Designing a nanobody against a group II intron maturase domain

This site poses a problem of mixed chemistry: its helices and loops set greasy side chains beside charged and polar ones, so a binder must bury the former without stranding the latter. The target is a group II intron maturase-specific domain-containing protein from Pseudomonadota, possibly just one domain of it. Every structure and binding effect here comes from a computer prediction, and none is measured.

Target sequence: MRLKLKNVNEWARLVRNKYSLSYIWELFCAKLEGHIRYFGVSFNIERVKVFVNKAVLTLFKWLNRRSQRKSFNWEQFSLFIGKNPLPKIKVHHPLF

Starting nanobody: EVQLVESGGGLVQAGGSLRLSCVASGINLKNNNMAWYRQPPGNERDWVATIINDEIKYADSVKGRFTVSRDNAKNTLYLQMNSLEPEDTATYYCWDFYENIWGQGTLVTVSS

This is the structural model for those sequences.
Amino acid sequence: MRLKLKNVNEWARLVRNKYSLSYIWELFCAKLEGHIRYFGVSFNIERVKVFVNKAVLTLFKWLNRRSQRKSFNWEQFSLFIGKNPLPKIKVHHPLF
Amino acid sequence: EVQLVESGGGLVQAGGSLRLSCVASGINLKNNNMAWYRQPPGNERDWVATIINDEIKYADSVKGRFTVSRDNAKNTLYLQMNSLEPEDTATYYCWDFYENIWGQGTLVTVSS
């Protein structure tokens, strides 16, 4: 988990000035979905939630610091997320 | 079935206080990214506050007056609203980012 957050941090830092918000968000959600599918079993679900929380905060940190693109605050980010939801955190195998 | 049920709304005079509750069933709210939104009559839905990880973030219009808390034992998200103003009149909704679900809303009316 710690290594994956480091990768999210470096990615977000590099792409924040390269792509539109919509494209960055699409790529971010794809990364999260892959993580959720890989780790999303019932005994891991709370750890997956913590990872996703930290990843979202990490992305916000870099989006708020865009030098060549429109930066935005948490209010704008929250309204954007409300319209562009994160992937659901599904339990991959609820055995029973 | 996953459900969020808001309650605690009502009619209150300006300067008053209300405590809203959002009770979850079918999901565990622990560690969930949760938010309060509101929709004033005839207007679009506005963001009020978010709880994510150990952080709570507030819209500028409610800072210092509203407080979010979560009780994991009761699986409930709260919104304590103090120093209410007529412009706080709205239907208040809680939202779970991970299930992408909304509650039914609870109406808060603040009279002058």

Residues are numbered sequentially along each chain, without an antibody numbering scheme. Mutations are always in the binder, and target residues are marked as such. Each design is built on the running best and replaces it only by outperforming it.

Problem. What does N53→W in CDR2 do to the starting nanobody?

Solution. Predicted binding is weaker, so the start remains the running best. Binder N53 touches only target N53, while tryptophan also covers target V50, K54 and L57. However, binder N31 loses its hydrogen bond to target E46, and binder T50 its packing against target W74. The bulky ring may gain its contacts at its neighbours' expense.

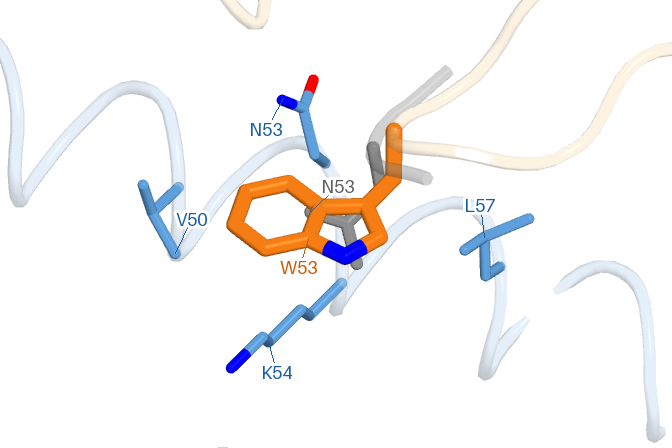
N53→W beside target V50, N53, K54 and L57, with the old side chain gray, the new one orange and target residues blue. Here and below, any dashes link polar atoms that lie close in one sampled model; only those that persist from model to model count as bonds in the text.

Problem. How does N32→R/Y98→I, in CDR1 and CDR3, fare?

Solution. Computed binding goes down sharply, and both mutations are dropped. Originally binder N32 hydrogen-bonds to target K49, and binder Y98 to target N53. The mutant cannot be placed reliably, so its contacts are unknown. Arginine might be repelled by the lysine, but this design cannot separate the two changes.

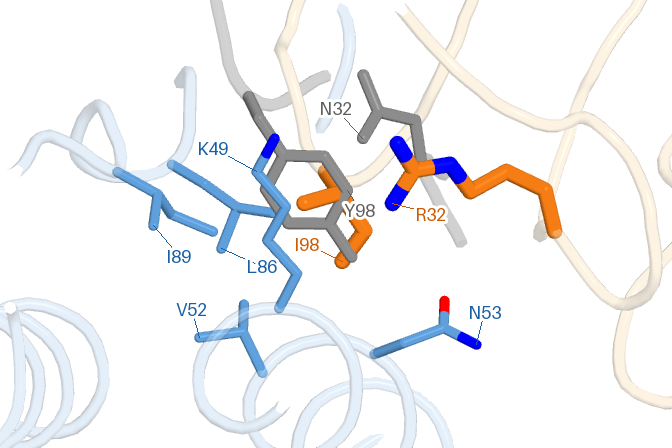
N32→R/Y98→I with target K49, V52, N53, L86 and I89.

Problem. What follows from N53→L/Y98→H, in CDR2 and CDR3?

Solution. Predicted binding is improved, making this the running best. Leucine lies against target V50, N53 and K54, plausibly supplying nonpolar surface without tryptophan's bulk. Histidine keeps tyrosine's hydrogen bond to target N53 and its contact with target I89, but leaves target V52. Either mutation could be responsible.

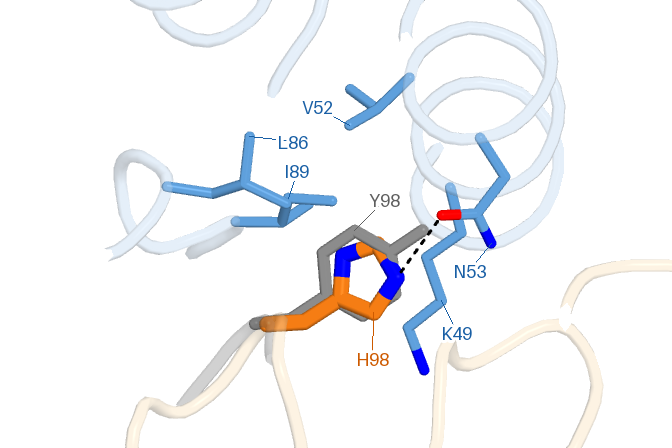
Y98→H with target K49, V52, N53, L86 and I89.

Problem. Is I52→Y/H98→W, in CDR2 and CDR3, expected to help or hurt?

Solution. It is expected to hurt and is discarded. Tyrosine gains a hydrogen bond to the backbone of target N53 but loses isoleucine's contact with target L57. Tryptophan lies against target K49, V52 and I89 without histidine's bond to target N53. CDR1 also loses contacts with target K49 and V50, suggesting that the larger rings unsettle the fit.

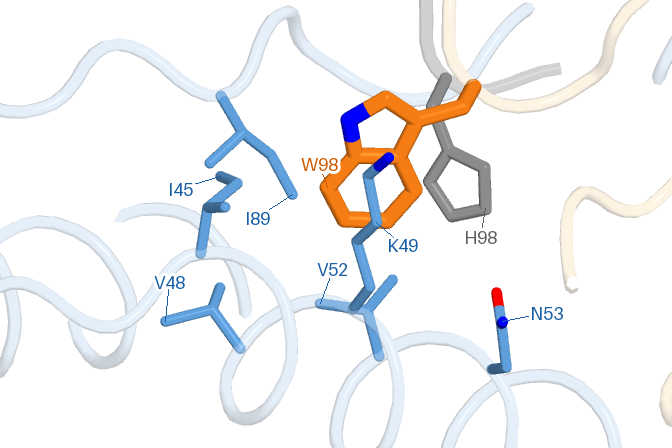
H98→W with target I45, V48, K49, V52, N53 and I89.

Problem. What does K30→S/N31→V do in CDR1?

Solution. Predicted binding is essentially unchanged, and the running best stays. Binder K30 only grazes the target, and serine makes no lasting contact. Valine trades asparagine's hydrogen bond to target E46 for packing against target E46 and K49, keeping the backbone bond to target N53. Binder E99 gains a salt bridge to target K49, so gains and losses may cancel.

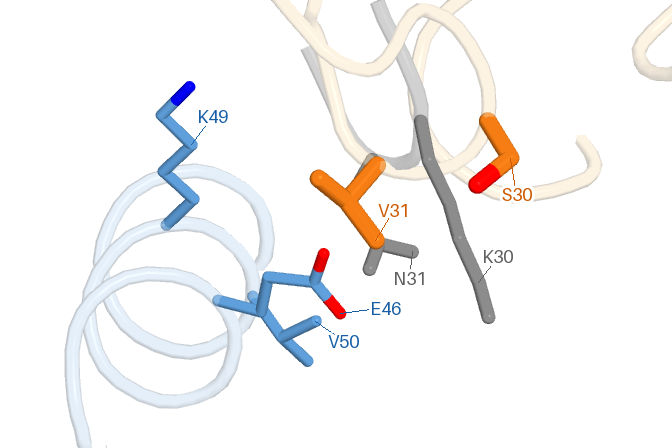
K30→S/N31→V with target E46, K49 and V50.

Problem. How does N33→D in CDR1 compare with the running best?

Solution. It underperforms badly in silico and is dropped. Asparagine hardly reaches target N53, whereas aspartate hydrogen-bonds to it, but binder T50 loses both its bond and its packing with target W74. A likely cost is stripping water from a charge in a largely nonpolar spot.

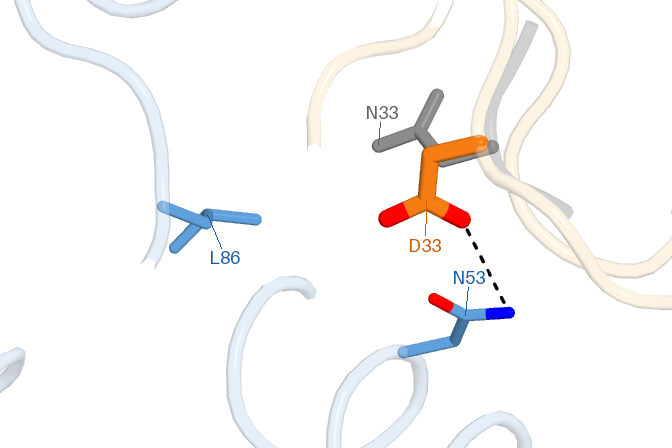
N33→D with target N53 and L86.

Problem. How does N33→Y in CDR1 compare with the running best?

Solution. It outperforms it in silico and takes its place. Where asparagine made little contact, the ring rests against target V56 and W74. Binder F97 also gains target W25 and V52, and binder L53 reaches target L57, although a few contacts elsewhere lapse. Tyrosine seems to fill a hydrophobic gap that suits neither asparagine nor aspartate as well.

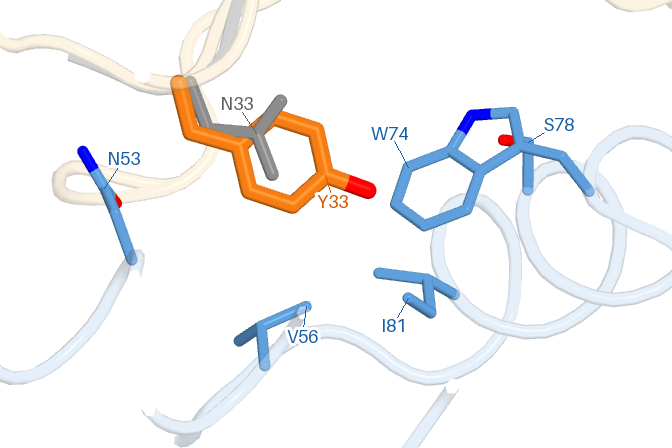
N33→Y with target N53, V56, W74, S78 and I81.

Problem. What does N32→S do in CDR1?

Solution. Computed binding holds about level, so N32 stays. Serine keeps the hydrogen bond to target K49 while giving up asparagine's packing against it. A small, neutral polar group appears sufficient here.

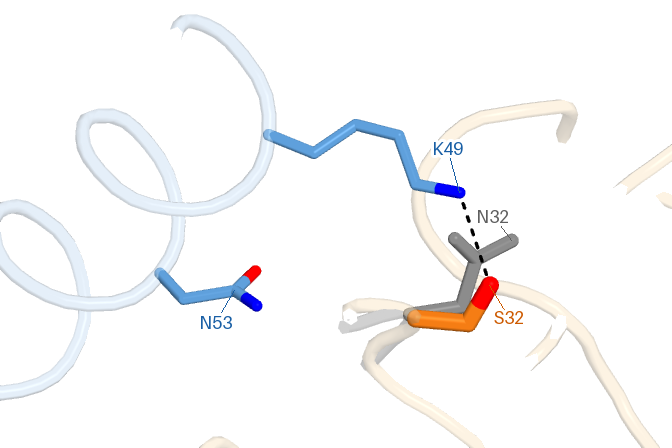
N32→S with target K49 and N53.

Problem. What is the effect of N31→Y in CDR1?

Solution. Predicted binding barely moves, and the mutation is not adopted. Tyrosine replaces the hydrogen bond to target E46 with packing, retaining the contact with target V50 and the backbone bond to target N53. As with valine, the side-chain bond looks replaceable.

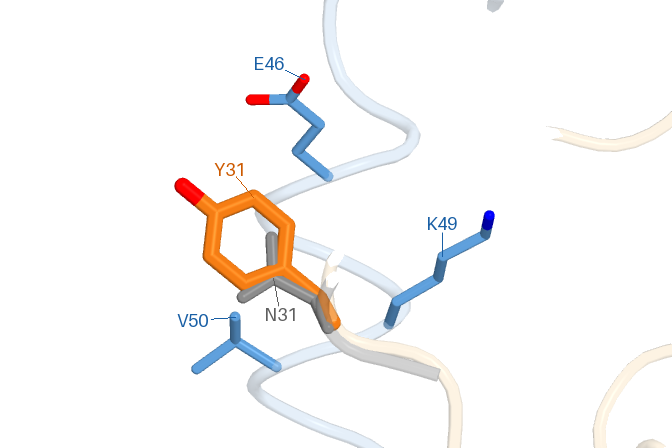
N31→Y with target E46, K49 and V50.

Problem. How does N28→S/N31→Y/H98→I, in CDR1 and CDR3, fare?

Solution. Predicted binding is stronger, and all three mutations enter the running best. Serine keeps position 28's backbone bond to target K49, and binder K30 adds another. Tyrosine covers target E46, K49 and V50. Isoleucine gives up histidine's bond to target N53 but stays against target K49 and V52, while binder F97 gains target L32.

N31→Y alone made no difference, so the gain presumably needs one or both of the others. The result also casts suspicion on N32→R in the earlier design containing I98, though the background differs.

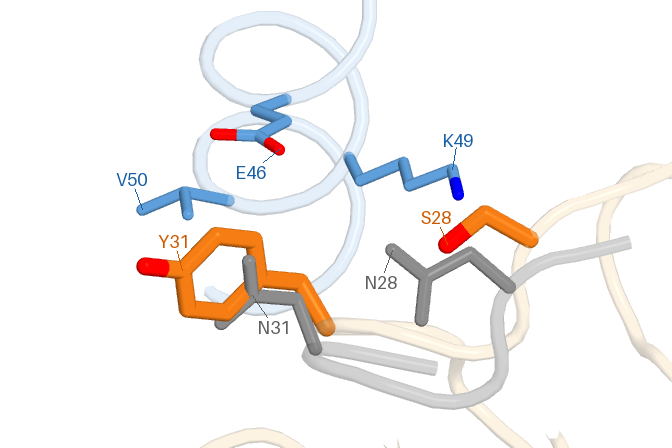
N28→S/N31→Y with target E46, K49 and V50.

Problem. What follows from F97→W/E99→D/N100→W in CDR3?

Solution. Predicted binding is greatly reduced, and none is kept. Binder F97 sits among target W25, L32, V52, V56, I81 and L86; tryptophan gains target F77 but loses the first three. Binder D99 forms a salt bridge with target K49, and binder W100 spreads across target G82 to P85. Yet the CDR1 backbone bonds to target K49 disappear. The additions apparently cannot repay these losses.

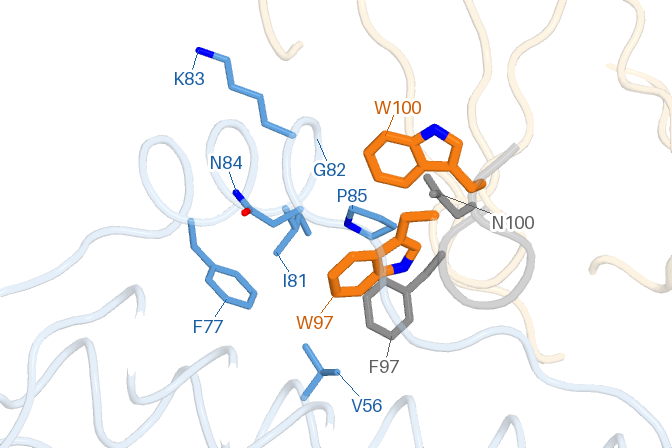
F97→W/N100→W with target V56, F77, I81, G82, K83, N84 and P85.

Problem. Is F97→M/I98→R in CDR3 expected to help or hurt?

Solution. It is expected to hurt considerably and is set aside. The binder shifts position, and methionine leaves phenylalanine's hydrophobic pocket to touch only target S78. Arginine bonds to target N53 and meets target I89, abandoning target K49 and V52, while CDR1 loses hydrogen bonds to target K49. Either losing the ring or adding a charge near that lysine could drive the shift.

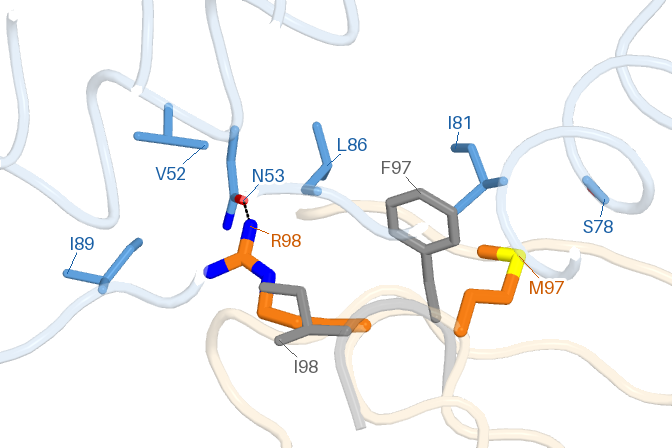
F97→M/I98→R with target V52, N53, S78, I81, L86 and I89, with the old binder laid onto the new pose.

Problem. What does Y33→G/I52→Y/F97→M, across all three CDRs, do?

Solution. Computed binding goes down steeply, leaving the running best in place. Glycine makes a backbone bond to target N53 but has no ring to cover target V56 and W74. Binder Y52 also bonds to target N53 but loses target L57, and methionine keeps only target I81 from the pocket. New hydrogen bonds seem a poor exchange for so much hydrophobic contact, though no single mutation can be blamed.

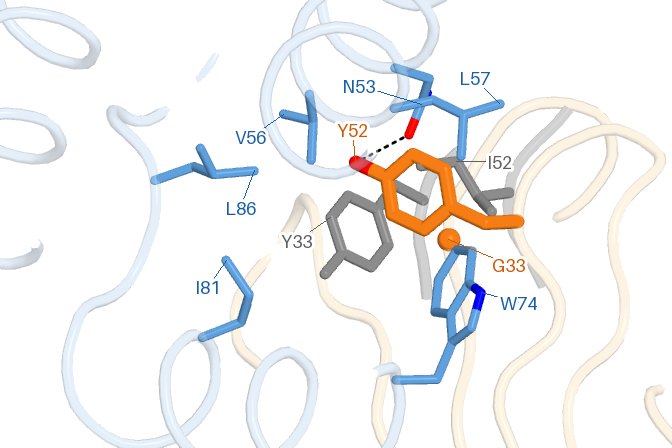
Y33→G/I52→Y with target N53, V56, L57, W74, I81 and L86.

Problem. How does K57→F/F97→E, in CDR2 and CDR3, compare with the running best?

Solution. It underperforms in silico and is not carried forward. Binder F57 keeps lysine's contact with target W74 and adds target L57. Glutamate retains only target L86 from the pocket. A carboxylate is poorly suited to such greasy surroundings, making it the likelier cause.

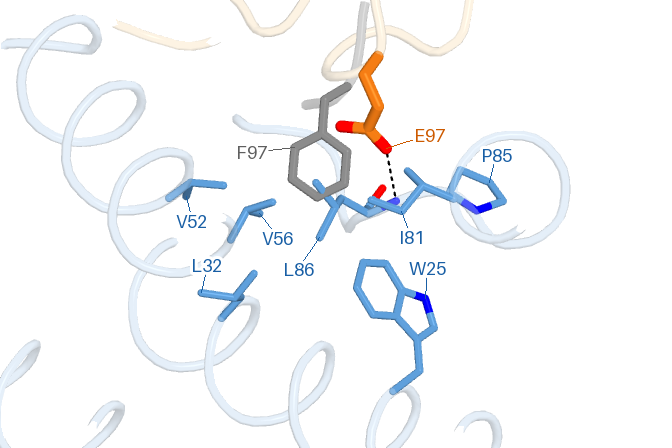
F97→E with target W25, L32, V52, V56, I81, P85 and L86.

Problem. What is the effect of Y31→S/I52→V/I101→V, across all three CDRs?

Solution. Predicted binding is weaker, so none is retained. Serine hydrogen-bonds to target E46 but loses tyrosine's packing, and binder position 101 only brushes target K88 either way. The shorter V52 of the binder no longer reaches target V56 or W74, and binder Y33 and T50 lose that tryptophan too. Uncovering target W74 is a plausible explanation.

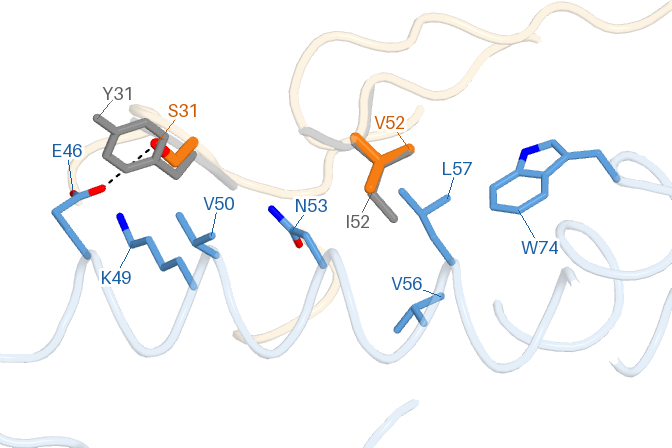
Y31→S/I52→V with target E46, K49, V50, N53, V56, L57 and W74.

Problem. How does N32→S/K57→F, in CDR1 and CDR2, fare?

Solution. Predicted binding is about the same, and the running best stands. Serine again preserves the bond to target K49, and phenylalanine again adds target L57 alongside target W74. Since N32→S was neutral earlier, K57→F is probably neutral too, which points to F97→E as the costly half of that earlier pair.

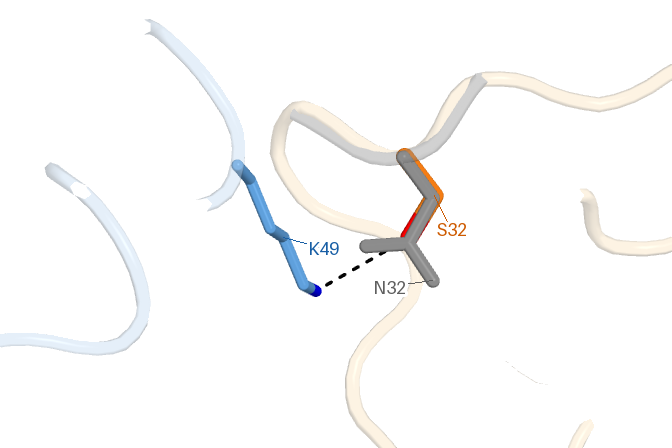
N32→S with target K49.

The overall best design carries N28→S/N31→Y/N33→Y/N53→L/Y98→I. Its predicted binding is far stronger than the start's, and its interface is modelled with confidence.

Final sequence: EVQLVESGGGLVQAGGSLRLSCVASGISLKYNYMAWYRQPPGNERDWVATIILDEIKYADSVKGRFTVSRDNAKNTLYLQMNSLEPEDTATYYCWDFIENIWGQGTLVTVSS

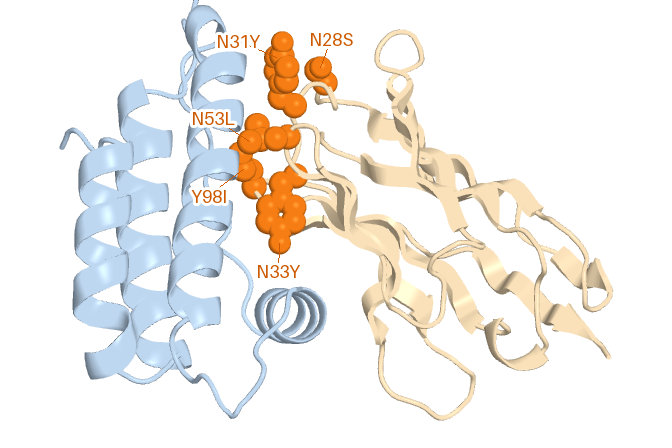
The final complex, with the target pale blue, the binder pale orange and the side chains that differ from the start as orange spheres.

The predictions favor a binder that covers this target's hydrophobic surface with well-sized side chains. Binder position 97 is best served by phenylalanine, in the pocket of target W25, L32, V52, V56, I81 and L86; every design replacing it fares worse, though always with other mutations present. Tyrosine at binder 33 and isoleucine at 52 cover target V56 and W74, supported by framework W47 and CDR2 T50 around that tryptophan. Medium aliphatic residues suit binder 53, against target V50 and L57, and binder 98, against target K49 and V52.

At the polar edge, the predictions favor keeping target K49 hydrogen-bonded to the binder backbone at 28 and 30 and to a small neutral side chain at 32. Binder positions 31 and 57 are more tolerant. They argue against acidic residues at 33 or 97, tryptophan at 53, resizing I52, and probably arginine near target K49. An extra hydrogen bond or salt bridge is not expected to pay if it costs the hydrophobic fit.